A nanobody against an acyl-CoA thioesterase

How does a binder grip an exposed stretch of beta strands where aromatic and aliphatic side chains lie among polar and charged ones? This site on an acyl-CoA thioesterase from Eubacteriales poses that problem, since covering greasy surface can also strip water from its polar neighbours. Every structure and binding effect described here is computed, not measured.

Target sequence: MEVKTQKDSYTVMTELVLSSHVNGSGRLFGGQLMSWMDIAGAICAKRHANCEVVTASAHQLEFFNPALPNDIIIITAEIYNVGRTSMKVHVNVSVEEYGKDRNKTIKTCSAVFVYVAIDKDGIKHQVPKLRLEDGTVLGKSE

Starting nanobody: DVQLVESGGGLVQPGGSLRLSCAASESISGIPYMAWYRQGPGEQRELVAVILIMDDTHYADSVKGRFTISRDNAKNMVYLLMSNLRPEDTAVYYCNRLSKGPWGQGTQVTVSS

Here is the predicted structure of the unmutated complex.
Amino acid sequence: MEVKTQKDSYTVMTELVLSSHVNGSGRLFGGQLMSWMDIAGAICAKRHANCEVVTASAHQLEFFNPALPNDIIIITAEIYNVGRTSMKVHVNVSVEEYGKDRNKTIKTCSAVFVYVAIDKDGIKHQVPKLRLEDGTVLGKSE
Amino acid sequence: DVQLVESGGGLVQPGGSLRLSCAASESISGIPYMAWYRQGPGEQRELVAVILIMDDTHYADSVKGRFTISRDNAKNMVYLLMSNLRPEDTAVYYCNRLSKGPWGQGTQVTVSS
């Protein structure tokens, strides 16, 4: 059975918040943000599974700070757990702080997305186990 | 770096129970992994239990069914409830973020009659 690490699938997306992405209050529309987060999570899951994936659920959505027009946002997706066919991906969103230390970001949002691997026929497909940095292996056999 | 301080160790008889505590200096909500490890005399440190986001758990085979890891995000605490203790559970127990960051002093658990 194939075993992968978190680094094999770690995903970073960078987006620029445009006027078309904001709601009437001038803040990034939550639906748009969720769409970007799901895309980042799906890419992470596809890299782990090396096949098609579908979004099964999203959990523990937390908003810490708003995102505004012209903000540069950084979306990270890191797989943290796997089942037989499922993958749990922790997705974090931060805003780059304008005019500050270029490595400083402000935490904006986080959530957990669950993806399921499927084959060409849409049937659930077993995913690789996940080896963590300390050597712990997560995942279920058949 | 999140500072982690272990406590709750002690001397207990075989078959007994003990609850270990790990106090974090910062919020632990959203930290992907909080774990307990142990190191017996002359042995390498080994993973005992992990609690993940959404409170999924993973246990070493040697402790499955006897130990329970849990956390209280409001108090920034991680716990290890140890039941039906055996002499081979004697070790220094450590809390860590899957071997990330510095190791604390640990807390000694001794199972002896």

Numbering runs sequentially along each chain, not by an antibody scheme. All mutations are in the nanobody, and each mutant is compared with the parent sequence, the best design up to that point.

Problem: Is the Gly30Asp + Tyr33Leu + Ser99Phe mutant expected to keep, gain or lose binding?

Solution: It is likely to lose binding heavily. In the parent sequence, Tyr33 of CDR1 hydrogen-bonds to the target's Gln6 and Tyr80 backbone, while Gly30 and Ser99 only graze the surface. Leucine cannot make those bonds, but the mutant cannot be placed reliably and no single mutation can be blamed.

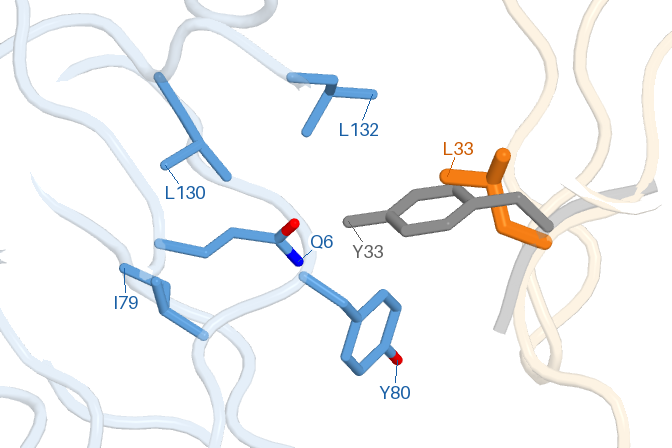
Tyr33Leu is overlaid on the parent pose near target Gln6, Tyr80 and Leu132, with the old side chain gray, the new one orange and target residues blue. Only one of the repeated predictions is pictured each time, with dashes for its possible hydrogen bonds; a bond that most other predictions lack is treated as absent in the text.

Problem: Is complex formation favoured or disfavoured by His58Asn?

Solution: Strongly disfavoured, the prediction says. His58 in CDR2 rests against target Leu138. The smaller, more polar asparagine may cover that leucine poorly, though no dependable bound structure emerges to show it.

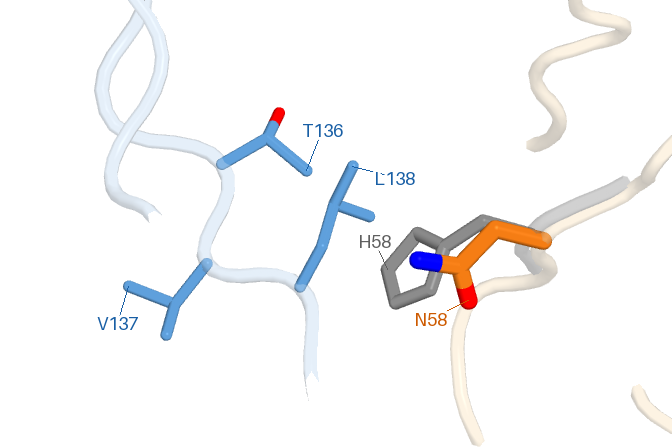
His58Asn is shown beside target Thr136, Val137 and Leu138.

Problem: Does Asp56Met retain less affinity than the parent sequence?

Solution: Yes, it is predicted to retain far less. Asp56 in CDR2 forms a salt bridge with target Lys88 and a hydrogen bond with Asn81. The mutant's placement is uncertain, but uncharged methionine presumably forfeits both.

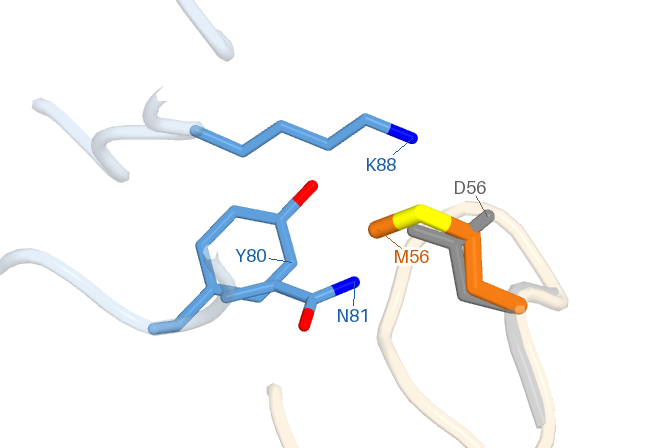
Asp56Met is overlaid on the parent pose near target Asn81 and Lys88.

Problem: What does Gly30Leu + Asp56Ser + Leu98Phe do to complex formation?

Solution: Formation is predicted to be strongly disfavoured, with no trustworthy bound arrangement. Serine removes the charge facing target Lys88, and phenylalanine adds bulk where Leu98 of CDR3 meets target Leu132 and Asp134. Either could hurt, as could the larger residue at position 30.

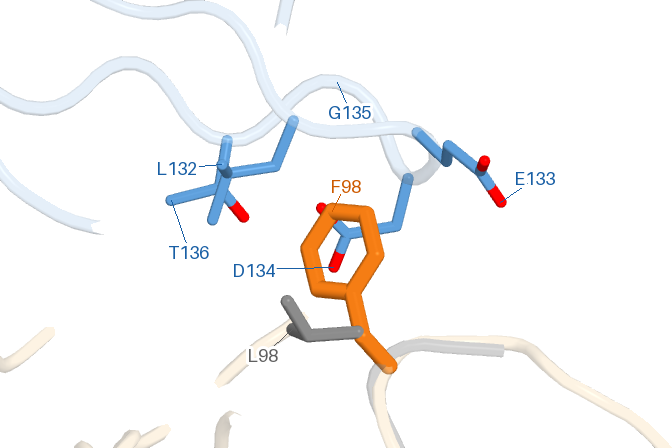
Leu98Phe is overlaid on the parent pose near target Leu132 and Asp134.

Problem: Should we expect Gly30Asn + Pro32Val to keep, gain or lose binding?

Solution: It is likely to gain binding. In CDR1, Gly30 only brushes target His90 and Pro32 has no stable partner. Asn30 now hydrogen-bonds to target Ser110, and Val32 lies against the rings of target Tyr80 and His90, so either may help. Elsewhere, binder His58 gains target Thr136, while binder Ile53 loses target His90. This mutant becomes the parent sequence.

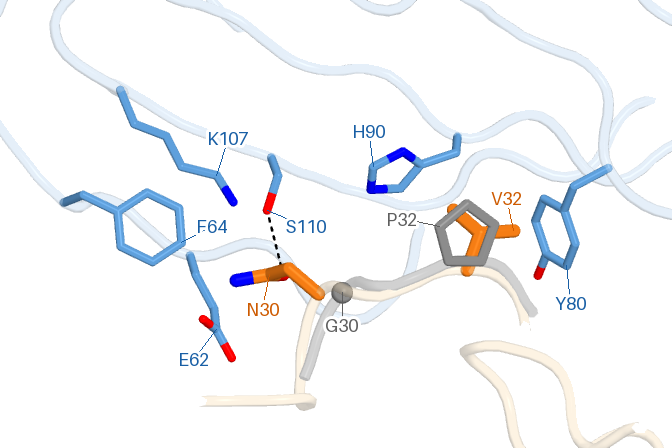
Gly30Asn + Pro32Val is shown with target Tyr80, His90 and Ser110.

Problem: Does Tyr33His + Ile53Val favour or disfavour the complex?

Solution: It strongly disfavours the computed complex. Both original residues lean on target Tyr80, and both replacements are smaller. Lost reach is a plausible cause, but the mutant has no reliable placement and the mutations are not separated.

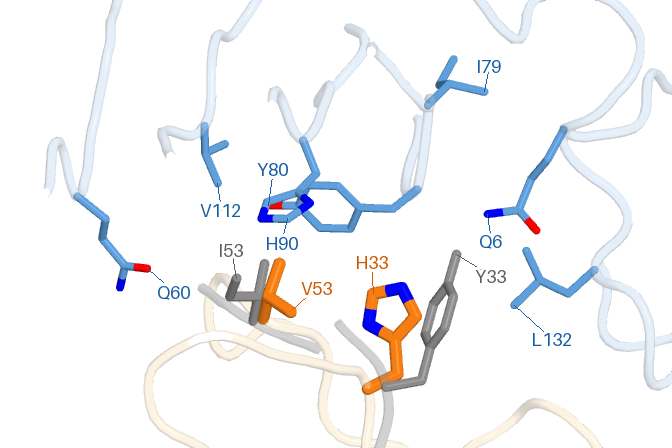
Tyr33His + Ile53Val is overlaid on the parent pose near target Gln6, Tyr80 and Leu132.

Problem: Does His58Gln hold less affinity than the parent sequence?

Solution: Yes, its predicted affinity is lower. Histidine sits against target Thr136 and Leu138, whereas glutamine only skims them and Val137. Together with the asparagine result, this suggests that a ring covers the patch better than an amide does.

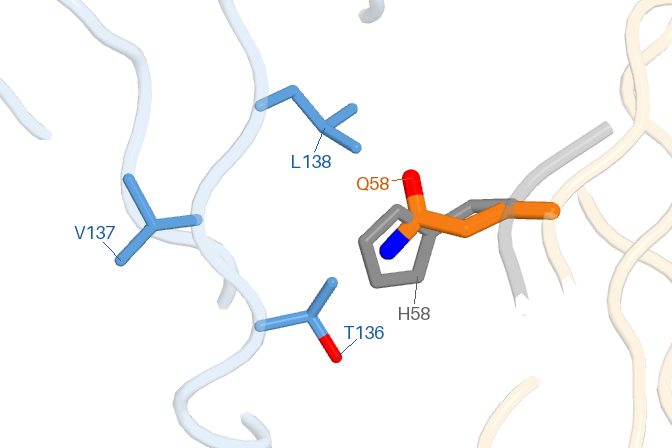
His58Gln is shown beside target Thr136, Val137 and Leu138.

Problem: How does Ser29Val + Ile53Leu + Met54Leu affect complex formation?

Solution: Formation is predicted to be favoured. In CDR2, Leu53 keeps the contact with target Tyr80, adds a hydrogen bond to it through its own backbone, and reaches target His90 and Val112. Leu54 retains methionine's contacts with target His59 and Val112 and adds Gln60 and Lys88. Val29 grazes target Gln60 and Glu62, where serine has no lasting contact. A closer CDR2 fit seems likely, although no mutation is isolated. All three are carried forward.

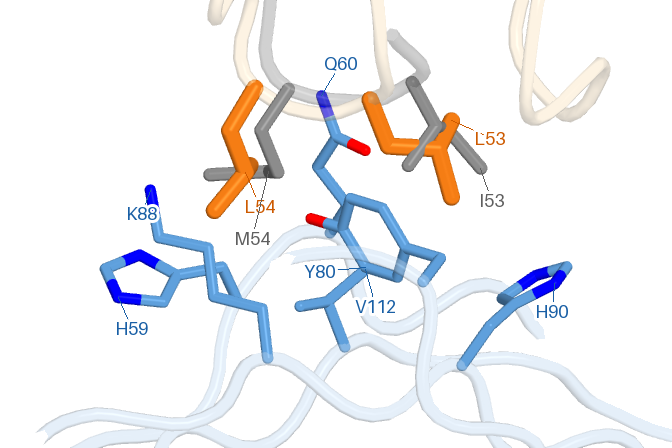
Ile53Leu + Met54Leu is shown with target His59, Gln60, Tyr80, Lys88, His90 and Val112.

Problem: Is Leu54Gly expected to keep, gain or lose binding?

Solution: It is likely to lose binding. Leucine nestles among target His59, Gln60, Lys88 and Val112, while glycine manages only a faint contact with Gln60. Removing the side chain probably leaves this patch uncovered.

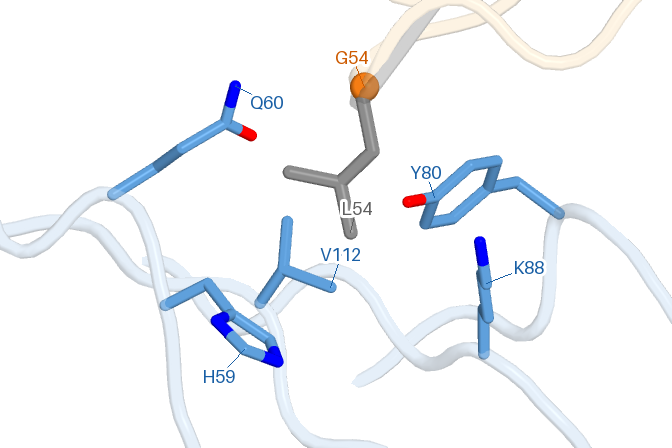
Leu54Gly is shown with target His59, Gln60, Lys88 and Val112.

Problem: Is complex formation favoured or disfavoured by Tyr33Met?

Solution: Strongly disfavoured, as modelled. Methionine still lies against target Tyr80 and Leu132, but the hydrogen bonds to Gln6 and the Tyr80 backbone disappear. Hydrophobic contact alone appears insufficient here.

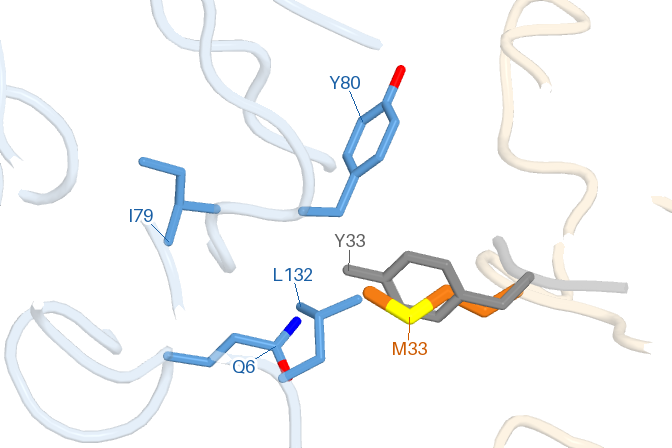
Tyr33Met is shown with target Gln6, Tyr80 and Leu132.

Problem: Does Val32Ala + Leu54Phe retain less affinity than the parent sequence?

Solution: Yes, it is expected to retain far less. Alanine loses valine's hold on target Tyr80 and His90. Phe54 gives up target His59 and Lys88 while gaining His90, and binder Leu53 loses its backbone hydrogen bond to target Tyr80 and its contact with Val112. Either mutation could contribute.

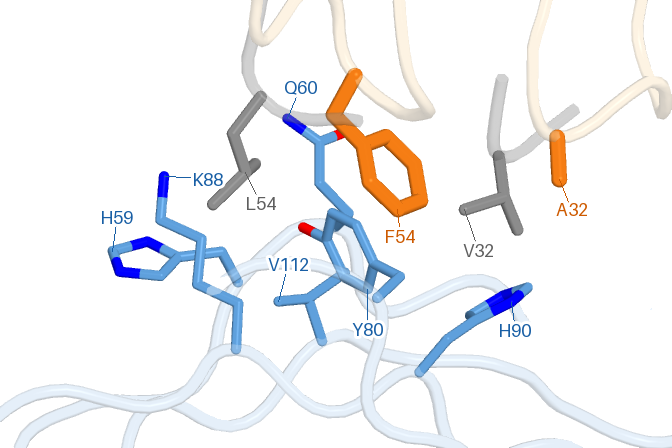
Val32Ala + Leu54Phe is shown with target His59, Tyr80, Lys88, His90 and Val112.

Problem: What does Tyr33His + Leu54Met + Leu98Ile do to complex formation?

Solution: Formation is predicted to be strongly disfavoured. His33 keeps the hydrogen bond to the target's Tyr80 backbone but misses Gln6. Met54 lacks the contact with target Lys88, and binder Leu53 loses its backbone hydrogen bond. Ile98 keeps leucine's partners, and framework Tyr37 gains packing against target Asp134. The lost contacts point toward positions 33 and 54 without settling their shares.

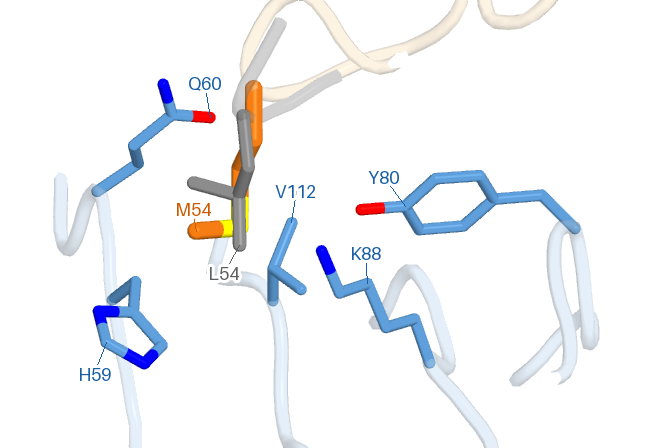
Leu54Met is shown with target His59, Gln60, Lys88 and Val112.

Problem: Should Leu53Met be expected to keep, gain or lose binding?

Solution: It is likely to keep about the same binding. Methionine preserves the backbone hydrogen bond and the contacts with target Tyr80, His90 and Val112, so either side chain seems to fit. The parent sequence keeps leucine.

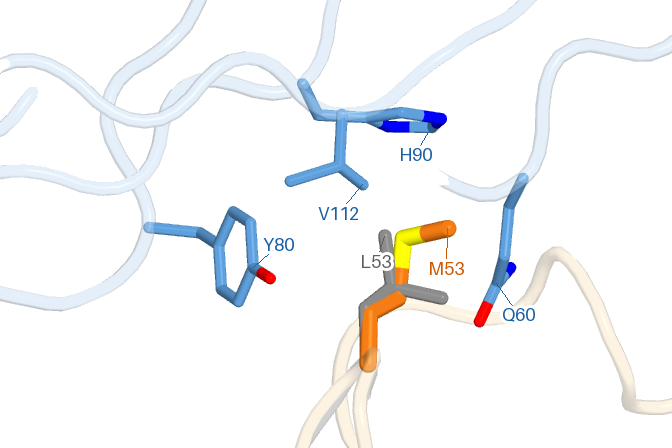
Leu53Met is shown with target Tyr80, His90 and Val112.

Problem: Does Leu54Phe alone favour or disfavour the complex?

Solution: It disfavours the predicted complex. Phenylalanine keeps target Gln60 and Val112 but loses His59 and Lys88. Binder Leu53 again loses its backbone hydrogen bond and its contact with target Val112, suggesting that the bulky ring shifts the loop. The larger loss with Val32Ala added implies that Val32 makes its own contribution.

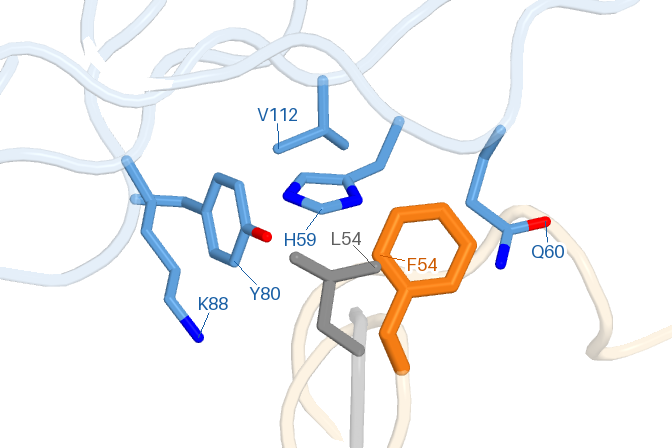
Leu54Phe is shown with target His59, Gln60, Lys88 and Val112.

Problem: Does Leu52Met retain less affinity than the parent sequence?

Solution: No, it is predicted to hold more. This CDR2 position keeps its contacts with target Tyr80 and Asn81 and now also meets Leu138, probably because methionine is longer and more flexible. The mutation is kept.

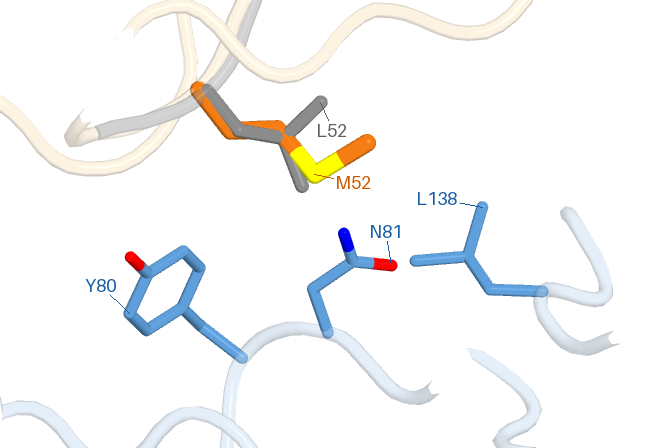
Leu52Met is shown with target Tyr80, Asn81 and Leu138.

The best design overall is Ser29Val + Gly30Asn + Pro32Val + Leu52Met + Ile53Leu + Met54Leu. It is predicted to bind far better than the starting nanobody, and its interface is modelled with confidence.

Final sequence: DVQLVESGGGLVQPGGSLRLSCAASESIVNIVYMAWYRQGPGEQRELVAVIMLLDDTHYADSVKGRFTISRDNAKNMVYLLMSNLRPEDTAVYYCNRLSKGPWGQGTQVTVSS

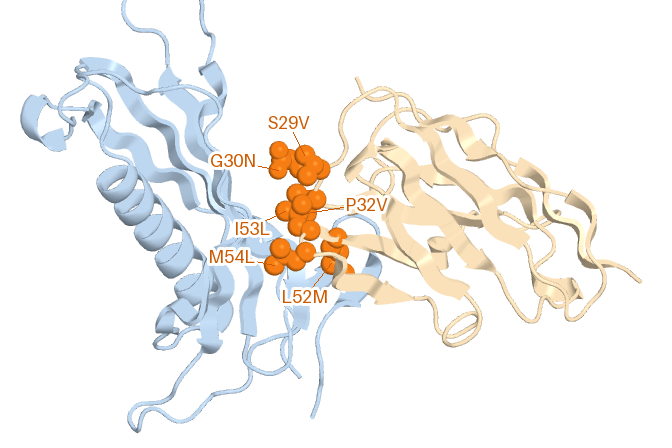
The whole final complex is shown with the target pale blue, the binder pale orange and the side chains that differ from the start as orange spheres.

What does this target want from a binder? The predictions favour hydrophobic side chains around target Tyr80, His90 and Val112: valine at binder position 32, methionine at 52, leucine or methionine at 53, and leucine at 54. Val29 and Asn30 arrive with improvements, but neither is among the final interface's main contacts, so their value is uncertain.

The predictions also favour keeping the binder's polar anchors: Tyr33 for its ring and hydrogen bonds, Asp56 for its charge opposite target Lys88, and His58 against target Thr136 and Leu138. Binder Tyr37, Leu47 and Leu98 complete the interface along target Leu132, Asp134 and Thr136, though none is tested alone. The changes to avoid, as computed, are replacing Tyr33, removing the charge at 56, putting an amide at 58, shrinking Val32, and making position 54 as small as glycine or as bulky as phenylalanine.